# Fitting a minibinder to a CatB-related O-acetyltransferase

A helix-borne phenylalanine near the start of the target chain meets a cluster of hydrophobic binder side chains. The target is a CatB-related O-acetyltransferase from Enterobacteriaceae, and its partner is a 69-residue minibinder. All structures and outcomes here are model predictions, untested by experiment.

Target sequence: NGEFDKFAMSEFERSLTLKPFITKPENPIIGNDVWIGNDVVLKGGIAIGDGAVIAANSVVTKDVPPYAIAAGVPAKIIRFRFDSNVIGELLRIKWWNYNYSDLPDNNKCDDINYFVEEMNRLISDGNIQERDYKKFNLSEVFRGL

Starting binder: MVKVEKSDKGAIVEFELGDRTVWLYLLKESNGNYRVIKVFISDSSLKIDPDDIEVEIDEDGRVTIRLKR

A model of the two together, with the target as the first chain:
Amino acid sequence: NGEFDKFAMSEFERSLTLKPFITKPENPIIGNDVWIGNDVVLKGGIAIGDGAVIAANSVVTKDVPPYAIAAGVPAKIIRFRFDSNVIGELLRIKWWNYNYSDLPDNNKCDDINYFVEEMNRLISDGNIQERDYKKFNLSEVFRGL
Amino acid sequence: MVKVEKSDKGAIVEFELGDRTVWLYLLKESNGNYRVIKVFISDSSLKIDPDDIEVEIDEDGRVTIRLKR
């Protein structure tokens, strides 16, 4: 029925308290594969998860989870883009780390299951490799400020 | 309040923890157990390593969440 064990929840809350990571981003953190419509307002310090979609004219005041579609003022989660297993596979694969030209055929972009299956095959066979690209050195970025 | 969206090979578990919302993204392993692959919390200042969490979803849909040692 989906009810949560209150004892397990109490232990979970203690874990949150005992293992804090301190991040204080002044700007929003935008994940990969995110689409943001026109005239969207994002509150500072929030995170938009990988694959999220923000509808136009929305005001986003809380974090948006991966592959959620959010809309409104204030924005609320409308639904998720894909079935939970597909979202899980996409988050595991992290397809944005691969060269676009190496990805499965875009002409079948409406069949996300085909995309996931083909990506898993390519990775398992060793027929696709993550892109090799330069990454900004944080000290170099700060030096340019 | 706990929401579970299950599919053949995965689940998303959503629950509230105080004034926060937590989403656990799960893949179902071949042995039937679920593995947490992503934890997302509506308060980005809090982080939990997915590897620190065990989740069971039984045949009745009951969700049990435990912290690993």
């Amino acid at each position: 029925n989906g009810e949560f064990d209150k004892f397990a929840m109490s232990e979970f809350e203690r874990s949150l308290t005992l293992k804090p990571f301190i991040t204080k981003p002044e700007n929003p953190i935008i994940g990969n594969d995110v689409w943001i419509g026109n005239d969207v307002v994002l509150k500072g310090g929030i995170a938009i998860g990988d694959g999220a979609v923000i509808a136009a004219n929305s005001v986003v005041t809380k974090d948006v989870p991966p592959y959620a579609i959010a809309a409104g003022v204030p924005a609320k989660i409308i639904r998720f883009r894909f079935d939970s297993n597909v979202i899980g596979e996409l988050l595991r694969i992290k397809w944005w780390n691969y060269n676009y030209s190496d990805l499965p055929d875009n002409n079948k972009c409406d069949d996300i299951n085909y995309f996931v299956e083909e990506m898993n095959r390519l990775i398992s066979d060793g027929n696709i490799q993550e892109r090799d690209y330069k990454k900004f050195n944080l000290s170099e970025v700060f030096r340019g400020l | 309040m706990v929401k579970v969206e299950k599919s053949d090979k995965g689940a998303i578990v959503e629950f509230e923890l105080g004034d926060r919302t937590v989403w656990l993204y799960l893949l179902k392993e071949s042995n039937g157990n679920y593995r947490v692959i992503k934890v997302f919390i509506s308060d980005s200042s809090l982080k939990i390593d997915p590897d620190d969490i065990e989740v069971e979803i039984d045949e009745d849909g009951r969700v049990t969440i435990r912290l690993k040692r």

Each variant is built on, and compared with, the best design so far, called the reference. All changes are in the binder.

## 1. Positions 17, 40 and 41

In silico, changing L to M at position 17, F to Y at 40 and I to M at 41 sharply lowers affinity. In the reference, binder L17 touches the target helix around F12, F40 rests against target G49 and D63 through P66, and I41 is peripheral. The variant cannot be placed reliably, so no single cause emerges.

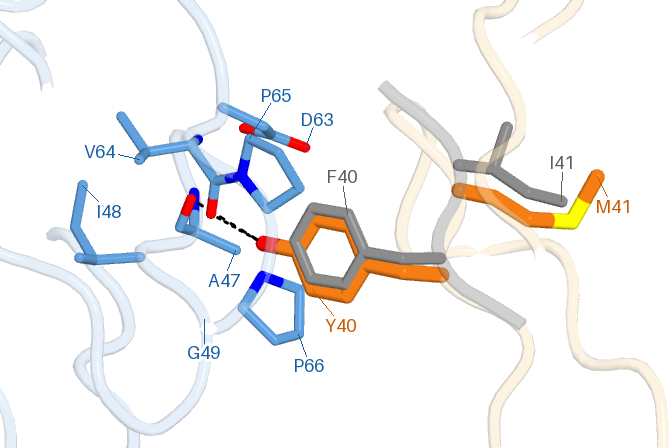
F to Y at 40 and I to M at 41 near target G49 and D63 through P66, with old side chains gray, new ones orange and target residues blue. Each close-up shows one of several predicted models, with close polar atoms joined by dashes; the text counts only contacts that most of the models share.

## 2. Positions 23, 47 and 53

W to Y at position 23, K to L at 47 and I to H at 53 are expected to lower affinity greatly. Binder W23 covers target P65 and I77, I53 meets target F12, and K47 only grazes the surface. A smaller ring and a polar histidine could both erode hydrophobic contact, but the variant's placement is uncertain.

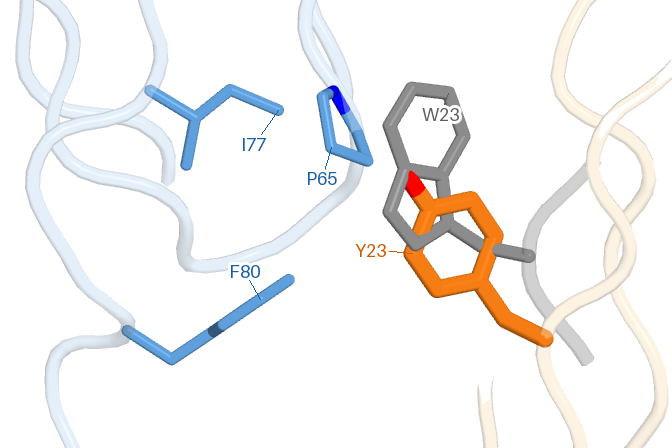
W to Y at 23, laid onto the reference pose, near target P65, I77 and F80.

## 3. Positions 6, 7 and 45

Model output for K to R at position 6, S to D at 7 and S to I at 45 shows impaired binding. Binder S7 hydrogen-bonds to target S84 and N85, while the other two make marginal contact. With no dependable variant structure, the loss cannot be assigned.

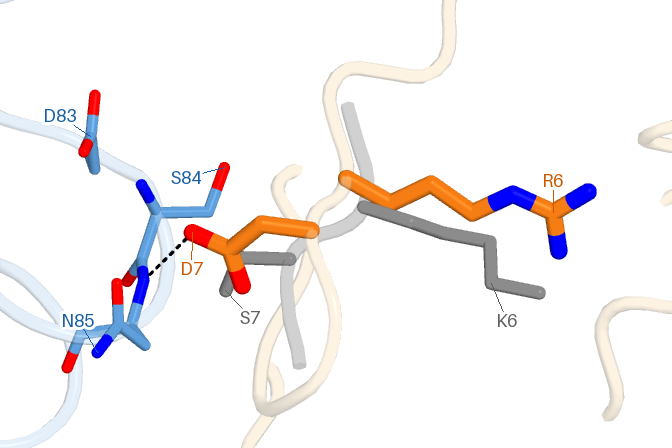
S to D at 7 and K to R at 6 beside target D83, S84 and N85.

## 4. Position 23

Computationally, the binder carrying W to R at position 23 binds far less favorably than the reference. No trustworthy pose results, but this change stands alone. Target P65 and I77 probably need the broad nonpolar face of tryptophan, which a flexible, charged arginine cannot supply.

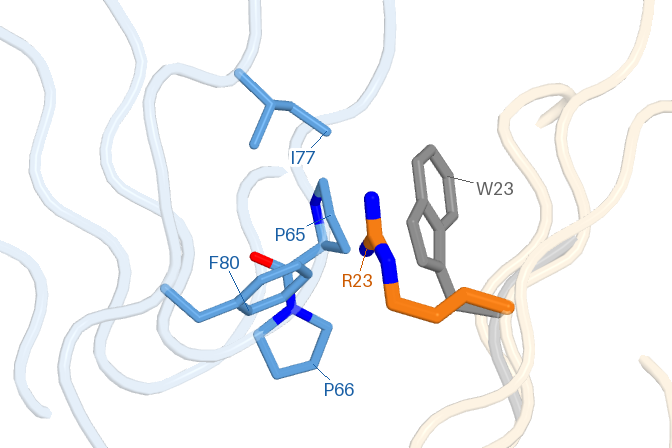
W to R at 23, laid onto the reference pose, near target P65, P66, I77 and F80.

## 5. Position 5

Relative to the reference, E to Q at position 5 strengthens the predicted association. This first-strand residue keeps its backbone hydrogen bond to target S84 and now also touches target F80. A neutral amide may be easier to settle beside that aromatic ring than a carboxylate. The variant becomes the reference.

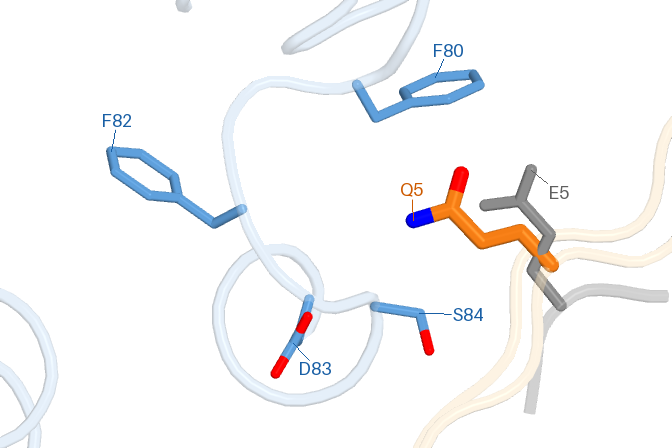
E to Q at 5 near target F80, F82, D83 and S84.

## 6. Positions 11, 27 and 48

In silico, affinity falls steeply with A to L at position 11, L to K at 27 and I to H at 48. In the reference, binder A11 bonds through its backbone to target S84, L27 lies along target N85, G88 and E89, and I48 meets target F12 and L16. Making those last two positions polar may be costly, though the binding geometry is unresolved.

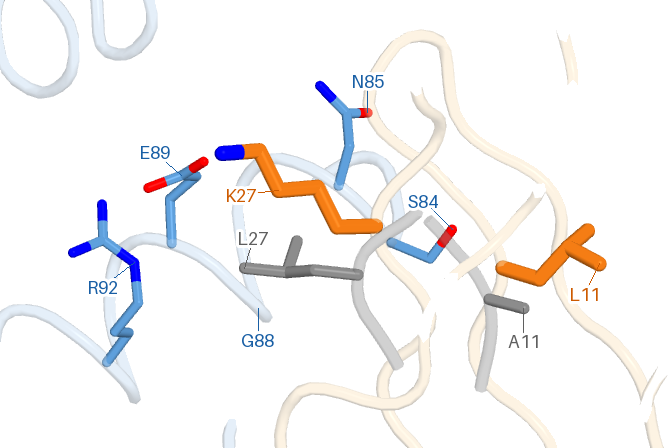
L to K at 27 and A to L at 11, laid onto the reference pose, near target S84, N85, G88 and E89.

## 7. Positions 7, 47 and 61

S to D at position 7, K to Y at 47 and G to N at 61 are expected to raise affinity. Binder D7 hydrogen-bonds to target N85 and the backbone of S84 and N85, an arrangement that suits a carboxylate at the start of a helix, despite target D83 nearby.

The other two loop positions previously made only glancing contact. Binder Y47 now rests on target K19 and forms a backbone hydrogen bond with T17, while N61 bonds to the backbone of target N1 and E3. Binder Q5 trades its F80 contact for a side-chain bond to S84, and binder G10 and A11 lose their bonds to that serine.

All three changes enter the reference, with credit undivided. Since D7 also appears in variant 3, that earlier setback does not rule out aspartate here.

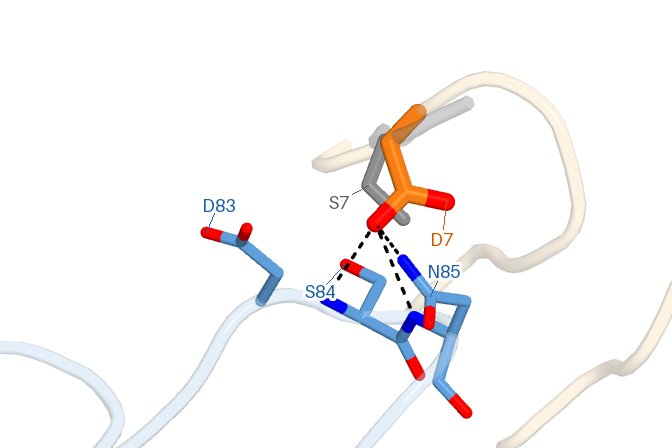
S to D at 7 beside target D83, S84 and N85.

## 8. Positions 2, 22 and 62

Model output for V to T at position 2, V to A at 22 and R to W at 62 shows severely impaired binding. Binder T2 loses most of valine's hold on target G2 through F4, and A22 no longer reaches target F12. Binder W62 lies against the target's N-terminus but gives up arginine's salt bridge to E3. Any of these losses could contribute.

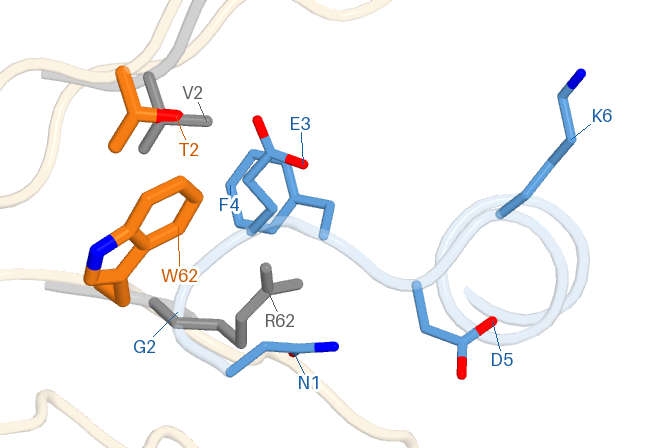
V to T at 2 and R to W at 62 beside target N1 through F4.

## 9. Position 12

Computationally, the binder carrying I to W at position 12 binds much less favorably. The isoleucine, on the second strand, sits against target F80 and S84. The variant finds no reliable placement, suggesting that an indole is too bulky here.

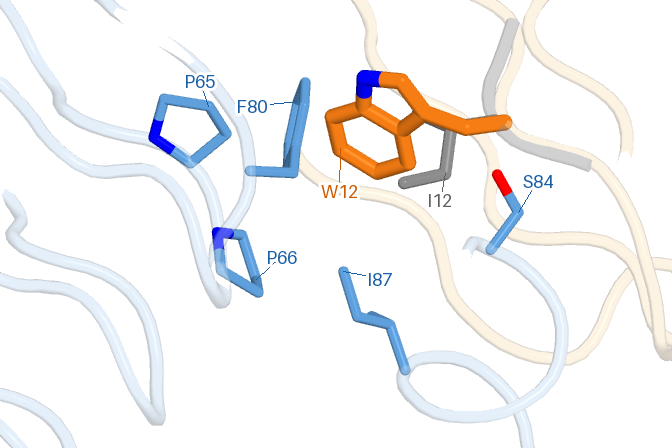
I to W at 12, laid onto the reference pose, near target F80, S84 and I87.

## 10. Position 38

Relative to the reference, K to E at position 38 strengthens the modelled association. Both side chains touch target L91 from the fourth strand, but glutamate adds a salt bridge to target K94. That attraction apparently outweighs the like charge of nearby target D50. The change is carried forward.

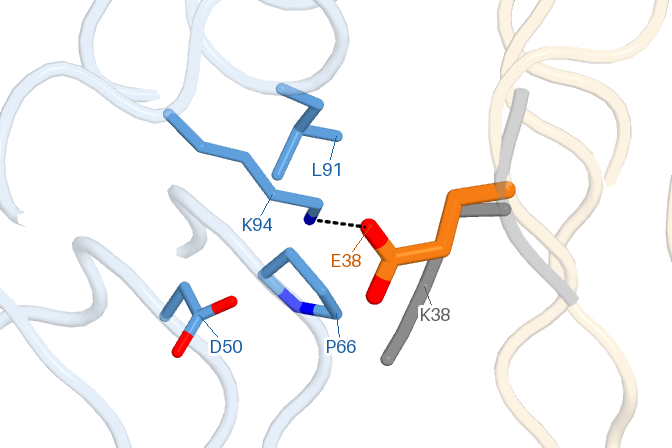
K to E at 38 near target D50, L91 and K94.

## 11. Position 44

In silico, affinity with S to P at position 44 is on par with the reference. Where serine skims the target, proline touches target I29 and the loop backbone hydrogen-bonds to target K19. These additions bring no clear predicted benefit, and serine stays.

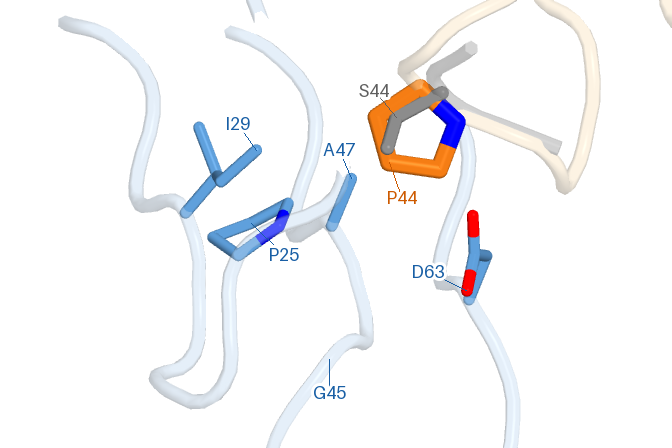
S to P at 44 near target P25, I29 and D63.

## 12. Positions 8, 12 and 45

D to V at position 8, I to Y at 12 and S to A at 45 are expected to lower affinity substantially. Binder Y12 still touches target F80, but the whole binder shifts and Q5 loses its bonds to target S84. Position 45 loses its backbone bond to target K19, and position 8 its faint contact with N85. Crowding at position 12 would fit variant 9, although it is not isolated here.

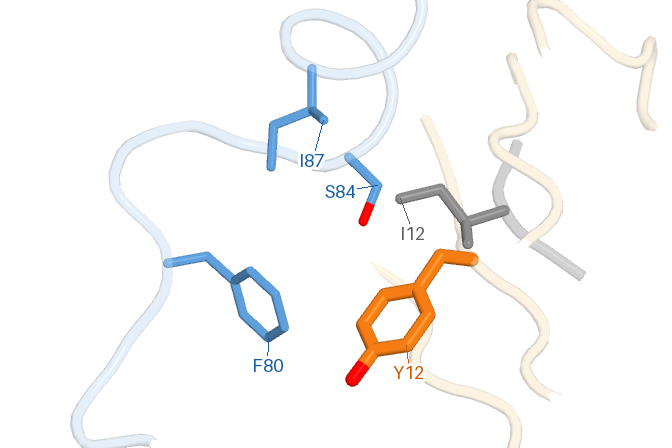
I to Y at 12 near target F80, S84 and I87.

## 13. Position 27

Model output for L to I at position 27 shows impaired binding. The new side chain retains contact with target G88 and E89 but loses N85. Branching closer to the backbone probably fits this helix surface less well, despite similar hydrophobicity.

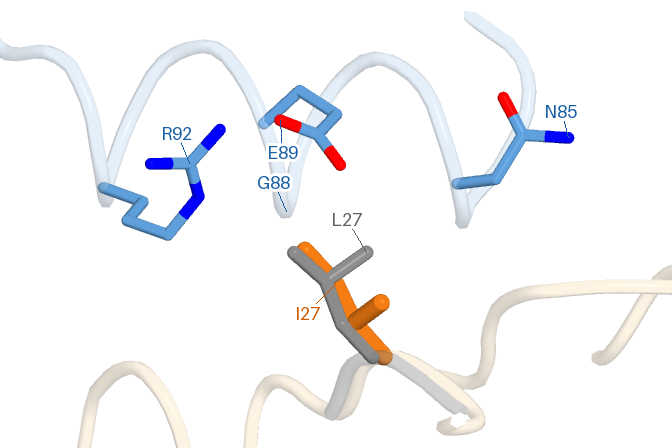
L to I at 27 beside target N85, G88 and E89.

## 14. Positions 17, 19 and 44

Computationally, the binder carrying L to A at position 17, D to E at 19 and S to P at 44 binds comparably to the reference. Binder A17 keeps contact with target E13 but loses F12, position 19 stays clear of the target, and P44 behaves as in variant 11. Leucine at 17 therefore seems dispensable in this setting. The reference is unchanged.

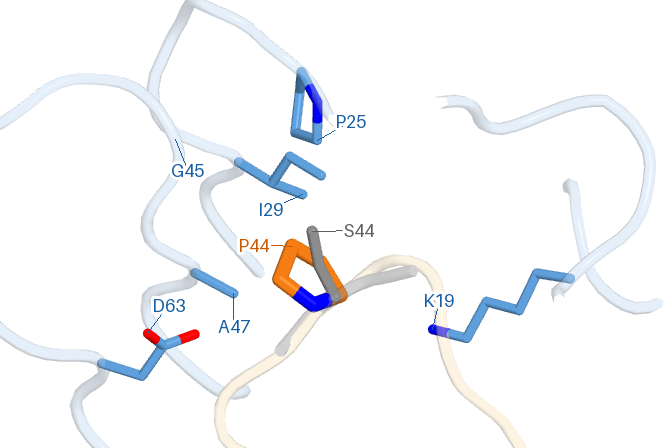
S to P at 44 near target K19, I29 and D63.

## 15. Position 25

Relative to the reference, Y to M at position 25 weakens the predicted association. The tyrosine, on the third strand, hydrogen-bonds to the backbone of target P66 and touches P66, F80, I87 and L91. Methionine reaches only P66 and L91, so the missing hydroxyl and ring may both matter.

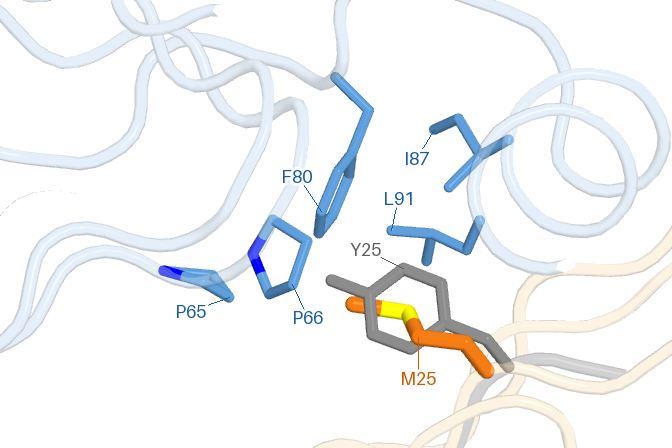
Y to M at 25 near target P66, F80, I87 and L91.

## 16. Position 15

In silico, affinity declines with F to M at position 15. The binder's phenylalanine nestles among target F4, M9 and F12, whereas methionine merely brushes M9. This aromatic cluster appears to favor another ring.

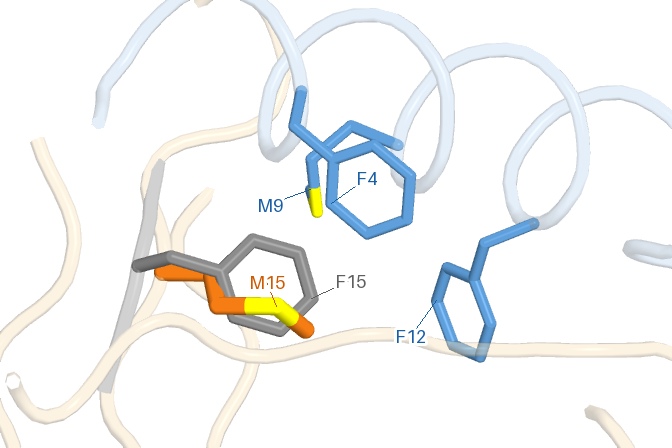
F to M at 15 near target F4, M9 and F12.

## The resulting design

The best design combines E to Q at position 5, S to D at 7, K to E at 38, K to Y at 47 and G to N at 61. Its predicted binding is far better than the starting binder's, and its interface is modelled with confidence.

Final binder: MVKVQKDDKGAIVEFELGDRTVWLYLLKESNGNYRVIEVFISDSSLYIDPDDIEVEIDEDNRVTIRLKR

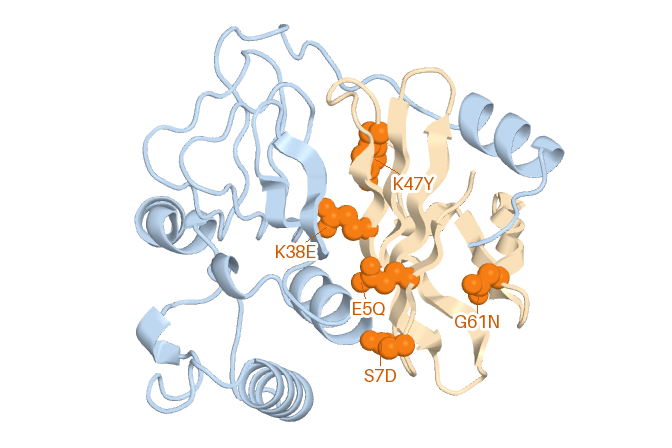
The final complex, with the target pale blue, the binder pale orange and side chains that differ from the start as orange spheres.

## What the target wants

The predictions favor nonpolar side chains of particular shapes on the binder's strands: F15 among target F4, M9 and F12, W23 over target P65 and I77, and L27 along the helix at target G88. Binder Y25 supplies both a ring for the patch around target F80 and a hydroxyl for the P66 backbone, with a compact I12 alongside. Binder V22, F40 and I48 add hydrophobic contact, though none is tested alone.

Among polar positions, the models prefer neutral Q5 near target S84 and acidic E38 opposite target K94. Binder D7, Y47 and N61 are favored as a set, each hydrogen-bonding to target backbone. Positions 17, 19 and 44 show some tolerance.

The predictions argue against arginine at 23, large aromatics at 12, isoleucine at 27, and methionine in place of the rings at 15 and 25.